# Substitutions in an antibody Fv designed against a Micromonospora protein

The starting design is an antibody Fv modelled against a polyketide cyclase/dehydrase/lipid transport protein from Micromonospora. All structures and outcomes described here are computational predictions, and none is a laboratory measurement.

Target, possibly a single domain of the protein: MEVRGRWWNGSWGRMARRDIWLLSDGRLWKVRGRHGGDGGLQVSYDFTDEGSARKMVDRMMKTSAGTWRDLTEAVQQEANRRRAH

Starting design: VH: EVQLLESGGGLVQPGGSLRLSCAASGFDIKYGIVSWVRQAPGKGLEWVSSIVDKGGITYYADSVKGRFTISRDNSKNTLYLQMNSLRAEDTAVYYCARIPVTEEEIELAFSVWGQGTTVTVSS VL: QAVLTQPASLSASPGASASLTCTLRSGFNVGRYDIYWYQQKPGSPPQYLLRYFSDSDKQQGSGVPSRFSGSKDASANAGILLISGLQSEDEADYYCMIAGDDDLVFGGGTKLTVL

Structure prediction before any mutation:
Amino acid sequence: MEVRGRWWNGSWGRMARRDIWLLSDGRLWKVRGRHGGDGGLQVSYDFTDEGSARKMVDRMMKTSAGTWRDLTEAVQQEANRRRAH
Amino acid sequence: EVQLLESGGGLVQPGGSLRLSCAASGFDIKYGIVSWVRQAPGKGLEWVSSIVDKGGITYYADSVKGRFTISRDNSKNTLYLQMNSLRAEDTAVYYCARIPVTEEEIELAFSVWGQGTTVTVSS
Amino acid sequence: QAVLTQPASLSASPGASASLTCTLRSGFNVGRYDIYWYQQKPGSPPQYLLRYFSDSDKQQGSGVPSRFSGSKDASANAGILLISGLQSEDEADYYCMIAGDDDLVFGGGTKLTVL
Repeated sequence: MEVRGRWWNGSWGRMARRDIWLLSDGRLWKVRGRHGGDGGLQVSYDFTDEGSARKMVDRMMKTSAGTWRDLTEAVQQEANRRRAH
Repeated sequence: EVQLLESGGGLVQPGGSLRLSCAASGFDIKYGIVSWVRQAPGKGLEWVSSIVDKGGITYYADSVKGRFTISRDNSKNTLYLQMNSLRAEDTAVYYCARIPVTEEEIELAFSVWGQGTTVTVSS
Repeated sequence: QAVLTQPASLSASPGASASLTCTLRSGFNVGRYDIYWYQQKPGSPPQYLLRYFSDSDKQQGSGVPSRFSGSKDASANAGILLISGLQSEDEADYYCMIAGDDDLVFGGGTKLTVL
């Protein structure tokens, strides 16, 4: 699956840090949330359309503290840079 | 390849100001996390400041808050550190460093560093 | 007091192992932090080595040999960098780092001498 969205709540420490991924293979859409370290709480939601998945991302950001950063383009730039020759 | 090149260091009196530059190549500086880390002569590393995402959200060490401003000029692919009200304890080599943002995790690791530029604050 | 404490120096023989410690101040629990490690040789910027949180959540820096590894000693409240099969080029300063919520904090560094 490819990363189609990546968000971070701006906290750098493991315990306060929250991360959200939007993943897709073009057919299935997955929203993954994580907080804490190894063995920390992870949640995953599957969707068959992008719109429903993005609504879940918005809900997760609205119900969580912090100022959310959209790192999607940074992740895509790094992936493209590593593939480019 | 990803490269960072600092400039703008020099000798300055206490209370003075100086602006450091960090020219980036091999990546677009408006994306991800770029930072300043300093090292006083014969001393260890100290994180100074970071700027995140295209909206310019900034972080500062307590020792520099209110005196230093991190910024960037995306058209020149260049990171800046404006240093005001300089003190003797700000004397250091200042490194520009990058934290790449990858698919799986934000590894808060400074994986690319410049060569450093030296700032000396002395009467 | 300092958040991270590292011994100022450590000596070890070629081919041996060196265990570099990074002790967190009372009030910090090493089990709750990613421990990042950097190597710095004279006249050069630091170089990222690895991150250790747990055996299932760790990361080796690009091109960093597997003889560099991380661990934690919970009873000592410390992160550990293990360097096995020491080589002369491993002589360097080593720094640990942790992330607080809105800051990054380095230890004072350890000078490793290989004799």

Binder residues carry the prefix HC (heavy chain) or LC (light chain), and unprefixed residues belong to the target. Numbering runs sequentially along each chain and follows no antibody scheme.

The Fv surrounds the target's loop residue W12 with HC S50, HC Y59, HC L108, LC A99 and LC L104. The light chain's first and second loops face the charged residues R14, R34 and D38. The heavy chain also covers W8, on a strand, and reaches the helical surface from E73 to R81. Each mutant is built on and compared with the reference, the best design so far, which is initially the starting design.

## The W12 loop and the charged patch

HC Y59W, in CDR-H2, leaves predicted affinity about the same. Tyrosine hydrogen bonds to W12 and the G10 backbone, whereas tryptophan gives up those bonds and spreads across W8, G10, W12 and R69. Wider packing may offset the lost polar contacts, and the tyrosine stays.

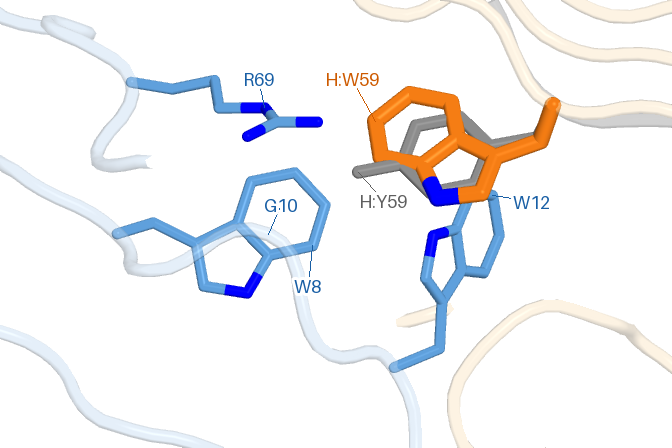
HC Y59W beside W8, G10, W12 and R69, with the old side chain gray, the new one orange and target residues blue. In every panel, a dashed line is a polar contact in that particular model; only those that persist from model to model count as bonds in the text.

LC F53E, in CDR-L2, is predicted to impair binding and is dropped. The phenylalanine lies against R14 and D38, but glutamate keeps only the R14 contact and forms no salt bridge. A carboxylate is probably a poor replacement for a ring so close to the acidic D38.

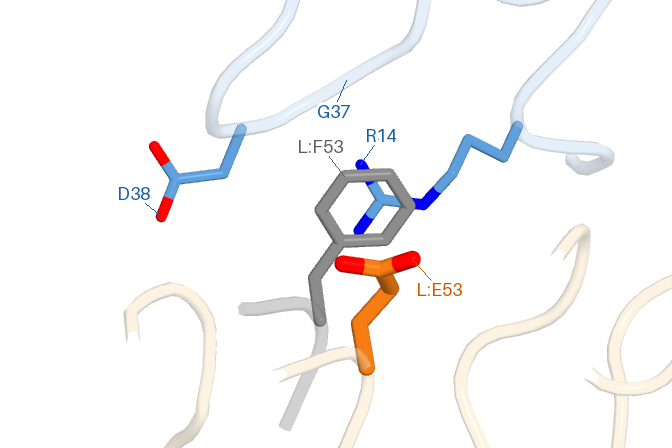
LC F53E with R14, G37 and D38.

LC L104S, in CDR-L3, makes no appreciable difference to predicted affinity. Leucine rests on W12, which the small serine scarcely reaches, and HC Y59 loses its hydrogen bond to that residue. This edge of the W12 site seems forgiving, and the reference stands.

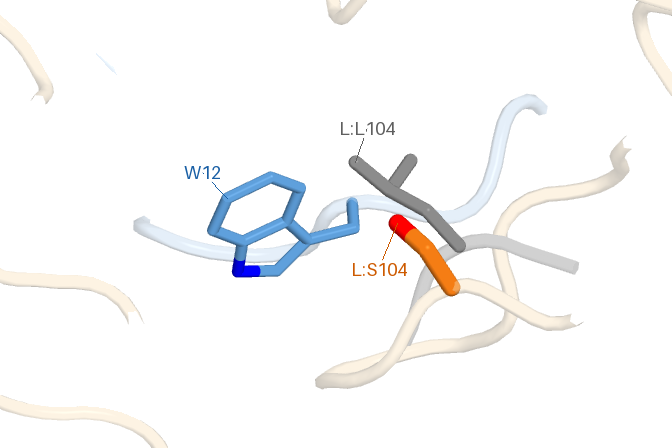
LC L104S next to W12.

With LC D57S, predicted affinity rises, and this mutant becomes the reference. The CDR-L2 aspartate forms salt bridges with R14 and R34 but also presses against D38. Serine instead hydrogen bonds to R14 and to the side chain and backbone of D38. Nearby, LC D34 settles against R14 and LC R32 leaves M15. A neutral hydroxyl plausibly suits this mixed patch because it engages either charge without repelling D38.

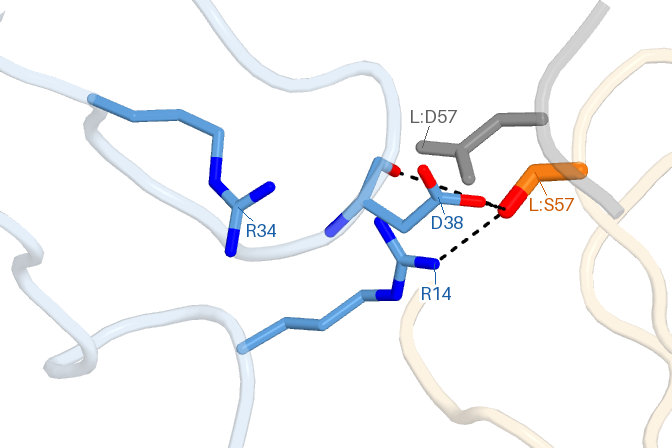
LC D57S among R14, R34 and D38.

HC K54H and LC G100W together leave predicted affinity level and are not kept. Histidine forfeits the lysine's salt bridge with E73, and tryptophan loses the glycine's backbone hydrogen bond to G13. A new hydrogen bond from HC Y31 to E73 may compensate, although the separate effects of the substitutions are unknown.

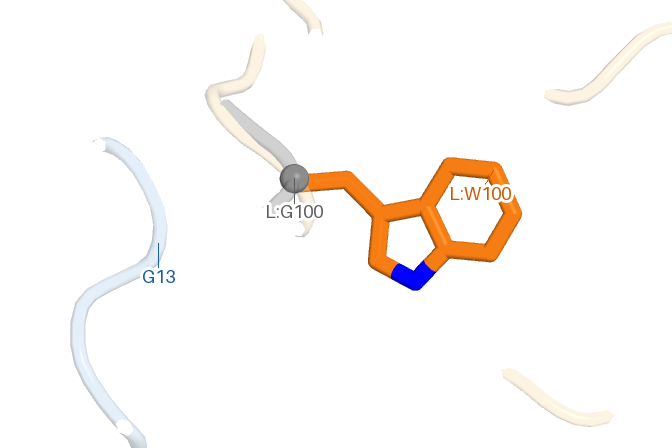
LC G100W beside G13.

LC L104F is predicted to be neutral, so leucine remains in the reference. The ring contacts W12 as leucine does, while HC I33 shifts from W8 to W12 and HC V52 also reaches W12. The packing appears to be redistributed with little net effect.

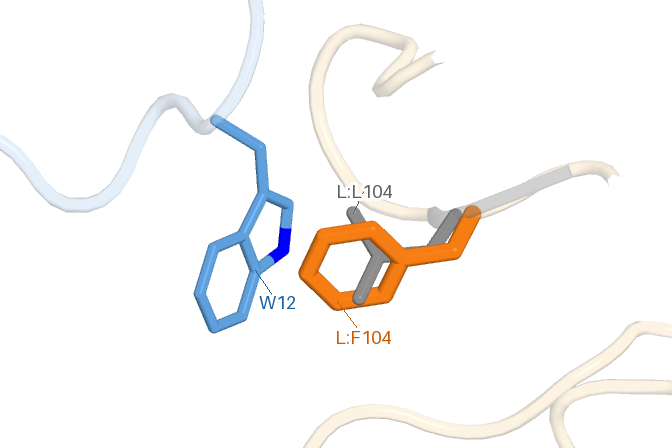
LC L104F next to W12.

## CDR-H3 and the neighbouring light-chain loops

HC L108M gives a predicted gain and is carried forward. Leucine at this CDR-H3 position contacts W12 alone, whereas methionine spans W8 and W12, although HC V52 loses touch with R69. The longer, flexible side chain probably fits better between the indole rings, and sulfur generally interacts well with aromatic surfaces.

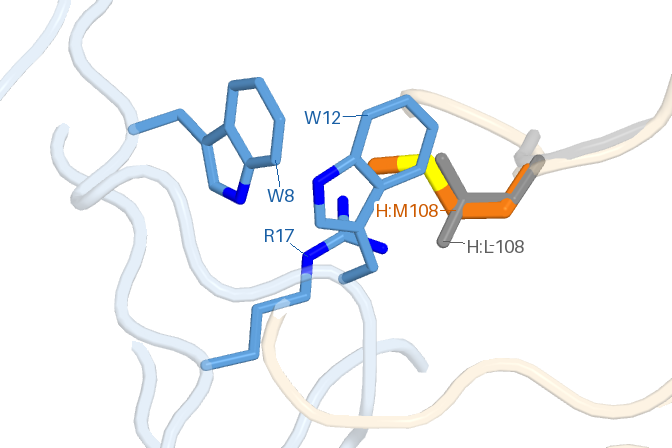
HC L108M with W8, W12 and R17.

Predicted affinity holds steady with LC F28L, which is not retained. Neither side chain at this CDR-L1 position makes lasting contact with the target, consistent with a conservative exchange outside the interface.

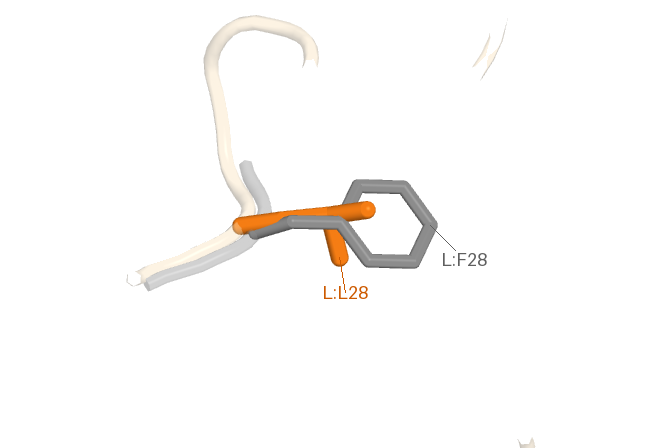
LC F28L, with no target residue near enough to be drawn.

Predicted affinity falls with HC E103D, so glutamate stays. In the reference, this CDR-H3 residue lies against V3, V75 and A79. Aspartate preserves the V3 contact and the backbone hydrogen bond to W21 but no longer meets V75 or A79. Since the charge is unchanged, the shorter reach is the likely cause.

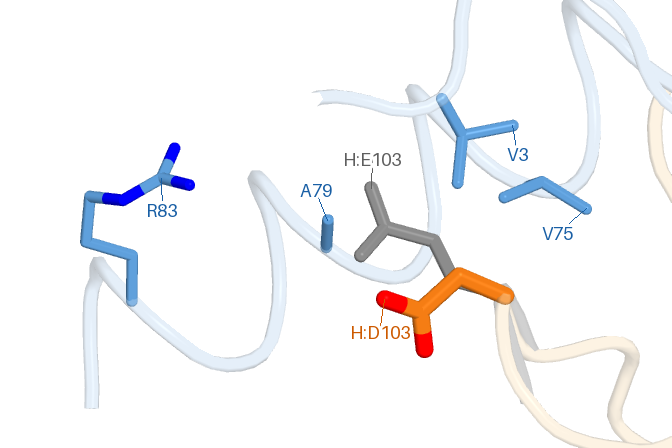
HC E103D with V3, V75, A79 and R83.

LC L104M brings no clear predicted change and is set aside. Methionine maintains the contact with W12, while HC V52 gains W12 and HC I33 loses W8. As with serine and phenylalanine, the identity of this side chain seems to matter little in isolation.

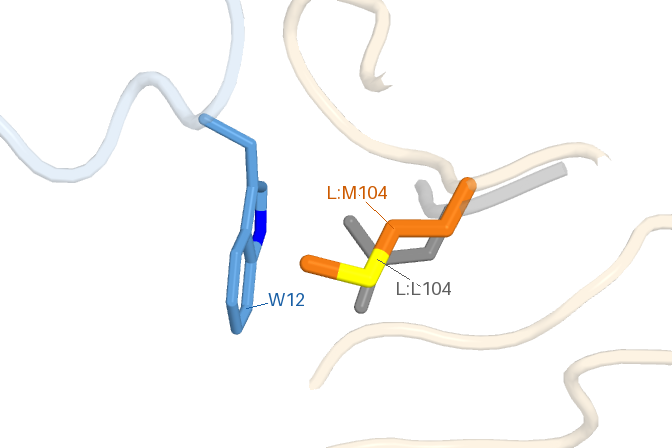
LC L104M next to W12.

## CDR-H2 and CDR-L3

Combining HC D53G with LC L104F increases predicted affinity, and both enter the reference. The aspartate only grazes D70 and L71, and glycine only grazes L71. Phenylalanine takes over the leucine's contact with W12. Elsewhere, HC V52 gains W12 and R69, and HC D28 makes a backbone hydrogen bond to Q77, while packing is lost between HC I33 and W8 and between LC D34 and R14.

Glycine may relax CDR-H2 or remove an unfavourable charge near D70. However, it is not tested alone, and the neutral result for LC L104F predates HC M108, so the gain belongs to the pair.

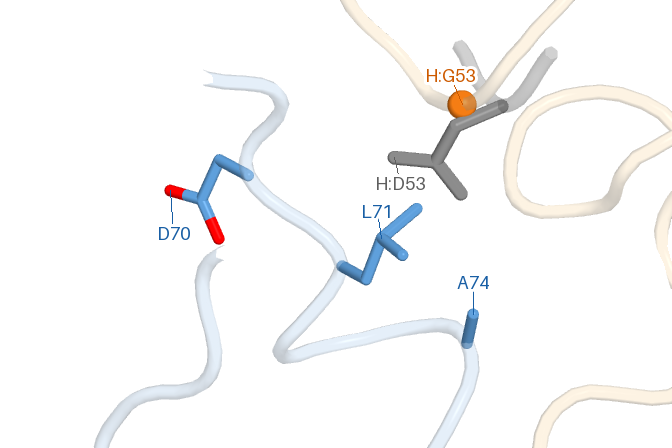
HC D53G with D70, L71 and A74.

HC I57D leaves predicted affinity essentially unchanged and is not adopted. Aspartate lies against R69 as isoleucine does and adds a salt bridge to it, while HC I99 loses contact with W12. The cost of desolvating the charges may cancel the benefit of pairing them.

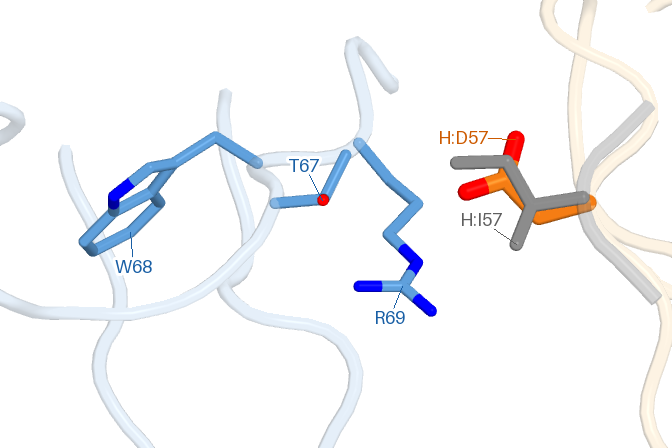
HC I57D beside T67, W68 and R69.

The pair LC G100K and LC D102F produces neither a predicted gain nor a loss, and the reference stands. Lysine preserves the backbone hydrogen bond to G13. Phenylalanine, like the aspartate, only skims W12, and it also brushes G10. LC D101 adds a hydrogen bond to S11, but the new side chains seem too peripheral to matter.

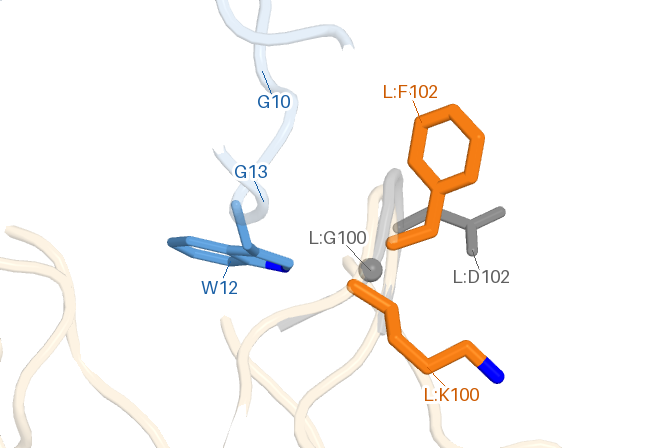
LC G100K and LC D102F with G10, W12 and G13.

## The helical face and the W12 loop

HC F27P with HC I99Y causes a large predicted loss, and both are discarded. In CDR-H1, phenylalanine and proline alike make only marginal contact with Q77. In CDR-H3, isoleucine rests against W12, whereas tyrosine finds no stable target contact. HC K54 also trades its salt bridge with D70 for a backbone hydrogen bond. Proline may distort its loop, or tyrosine may be too bulky for its site, and the paired mutant cannot distinguish these explanations.

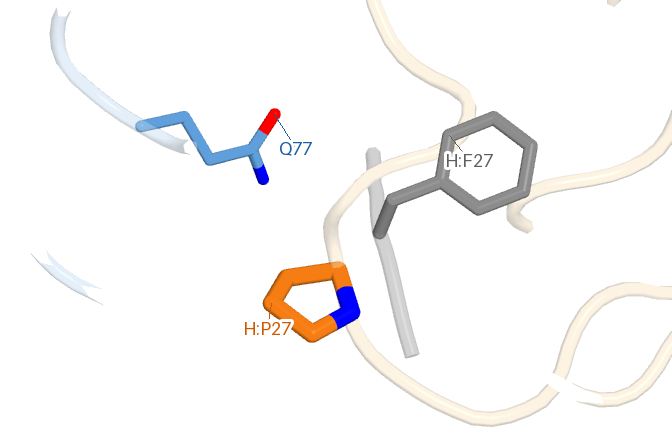
HC F27P near Q77.

LC G100A has no evident effect on predicted affinity, and glycine is kept. The hydrogen bond to G13 survives, as it does with lysine, presumably because it runs between backbones and leaves room for a methyl group.

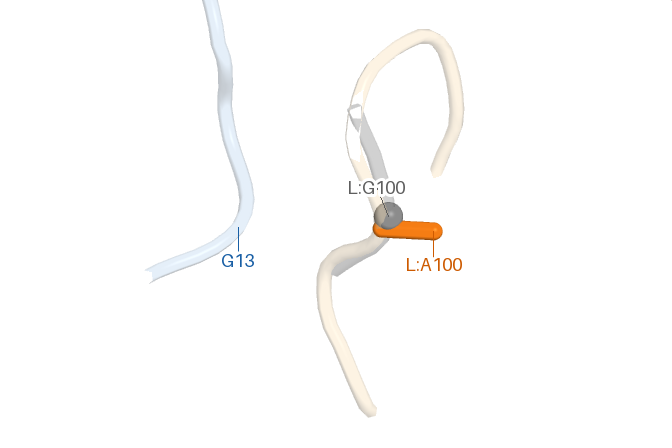
LC G100A beside G13.

With HC F27R, predicted affinity stays about level and the reference is unchanged. Where phenylalanine merely brushes Q77, arginine forms a salt bridge with E78, and HC G26 gains a backbone hydrogen bond to R81. The arginine also comes close to the positive R81, so attraction and repulsion may balance.

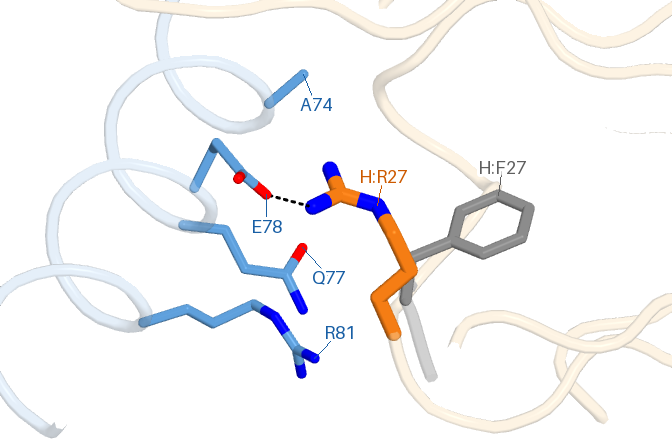
HC F27R with A74, Q77, E78 and R81.

## The interface as a whole

The best design carries HC D53G, HC L108M, LC D57S and LC L104F. It shows a large predicted gain over the start, and its interface is modelled with confidence.

Final design: VH: EVQLLESGGGLVQPGGSLRLSCAASGFDIKYGIVSWVRQAPGKGLEWVSSIVGKGGITYYADSVKGRFTISRDNSKNTLYLQMNSLRAEDTAVYYCARIPVTEEEIEMAFSVWGQGTTVTVSS VL: QAVLTQPASLSASPGASASLTCTLRSGFNVGRYDIYWYQQKPGSPPQYLLRYFSDSSKQQGSGVPSRFSGSKDASANAGILLISGLQSEDEADYYCMIAGDDDFVFGGGTKLTVL

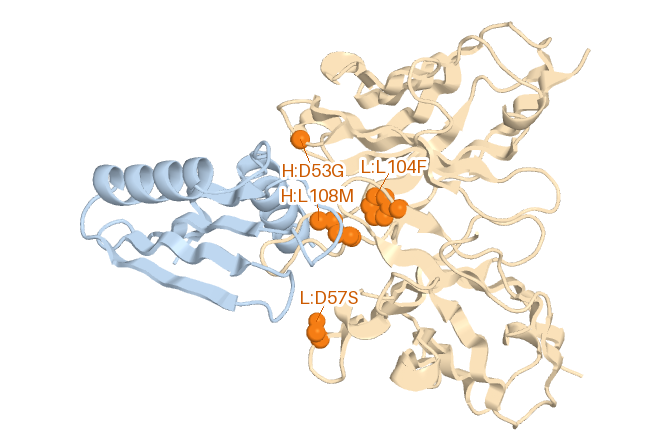
The final complex, with the target pale blue, the binder pale orange and side chains that differ from the start as orange spheres.

The predictions favour a largely hydrophobic enclosure for W12, formed by HC I33, HC V52, HC Y59, HC I99, LC A99 and LC F104, with a flexible methionine at HC 108 that also reaches W8. LC 104 tolerates varied side chains, and phenylalanine there features in a predicted gain only alongside glycine at HC 53. Backbone hydrogen bonds from LC G100 and LC D101 hold the same target loop.

At the patch formed by R14, R34 and D38, the predictions prefer an aromatic ring at LC 53 and a small, neutral hydrogen-bonding residue at LC 57, with salt bridges supplied by LC D34 and HC E105. Along the helix, HC Y31 provides packing, HC K54 and HC R98 pair with E73 and E78, and HC 103 is better served by the length of glutamate.

The predictions argue against acidic residues at the CDR-L2 positions beside D38, a shorter acid at HC 103, and proline at HC 27 combined with tyrosine at HC 99. Extra salt bridges from HC 27 or HC 57 bring no predicted advantage.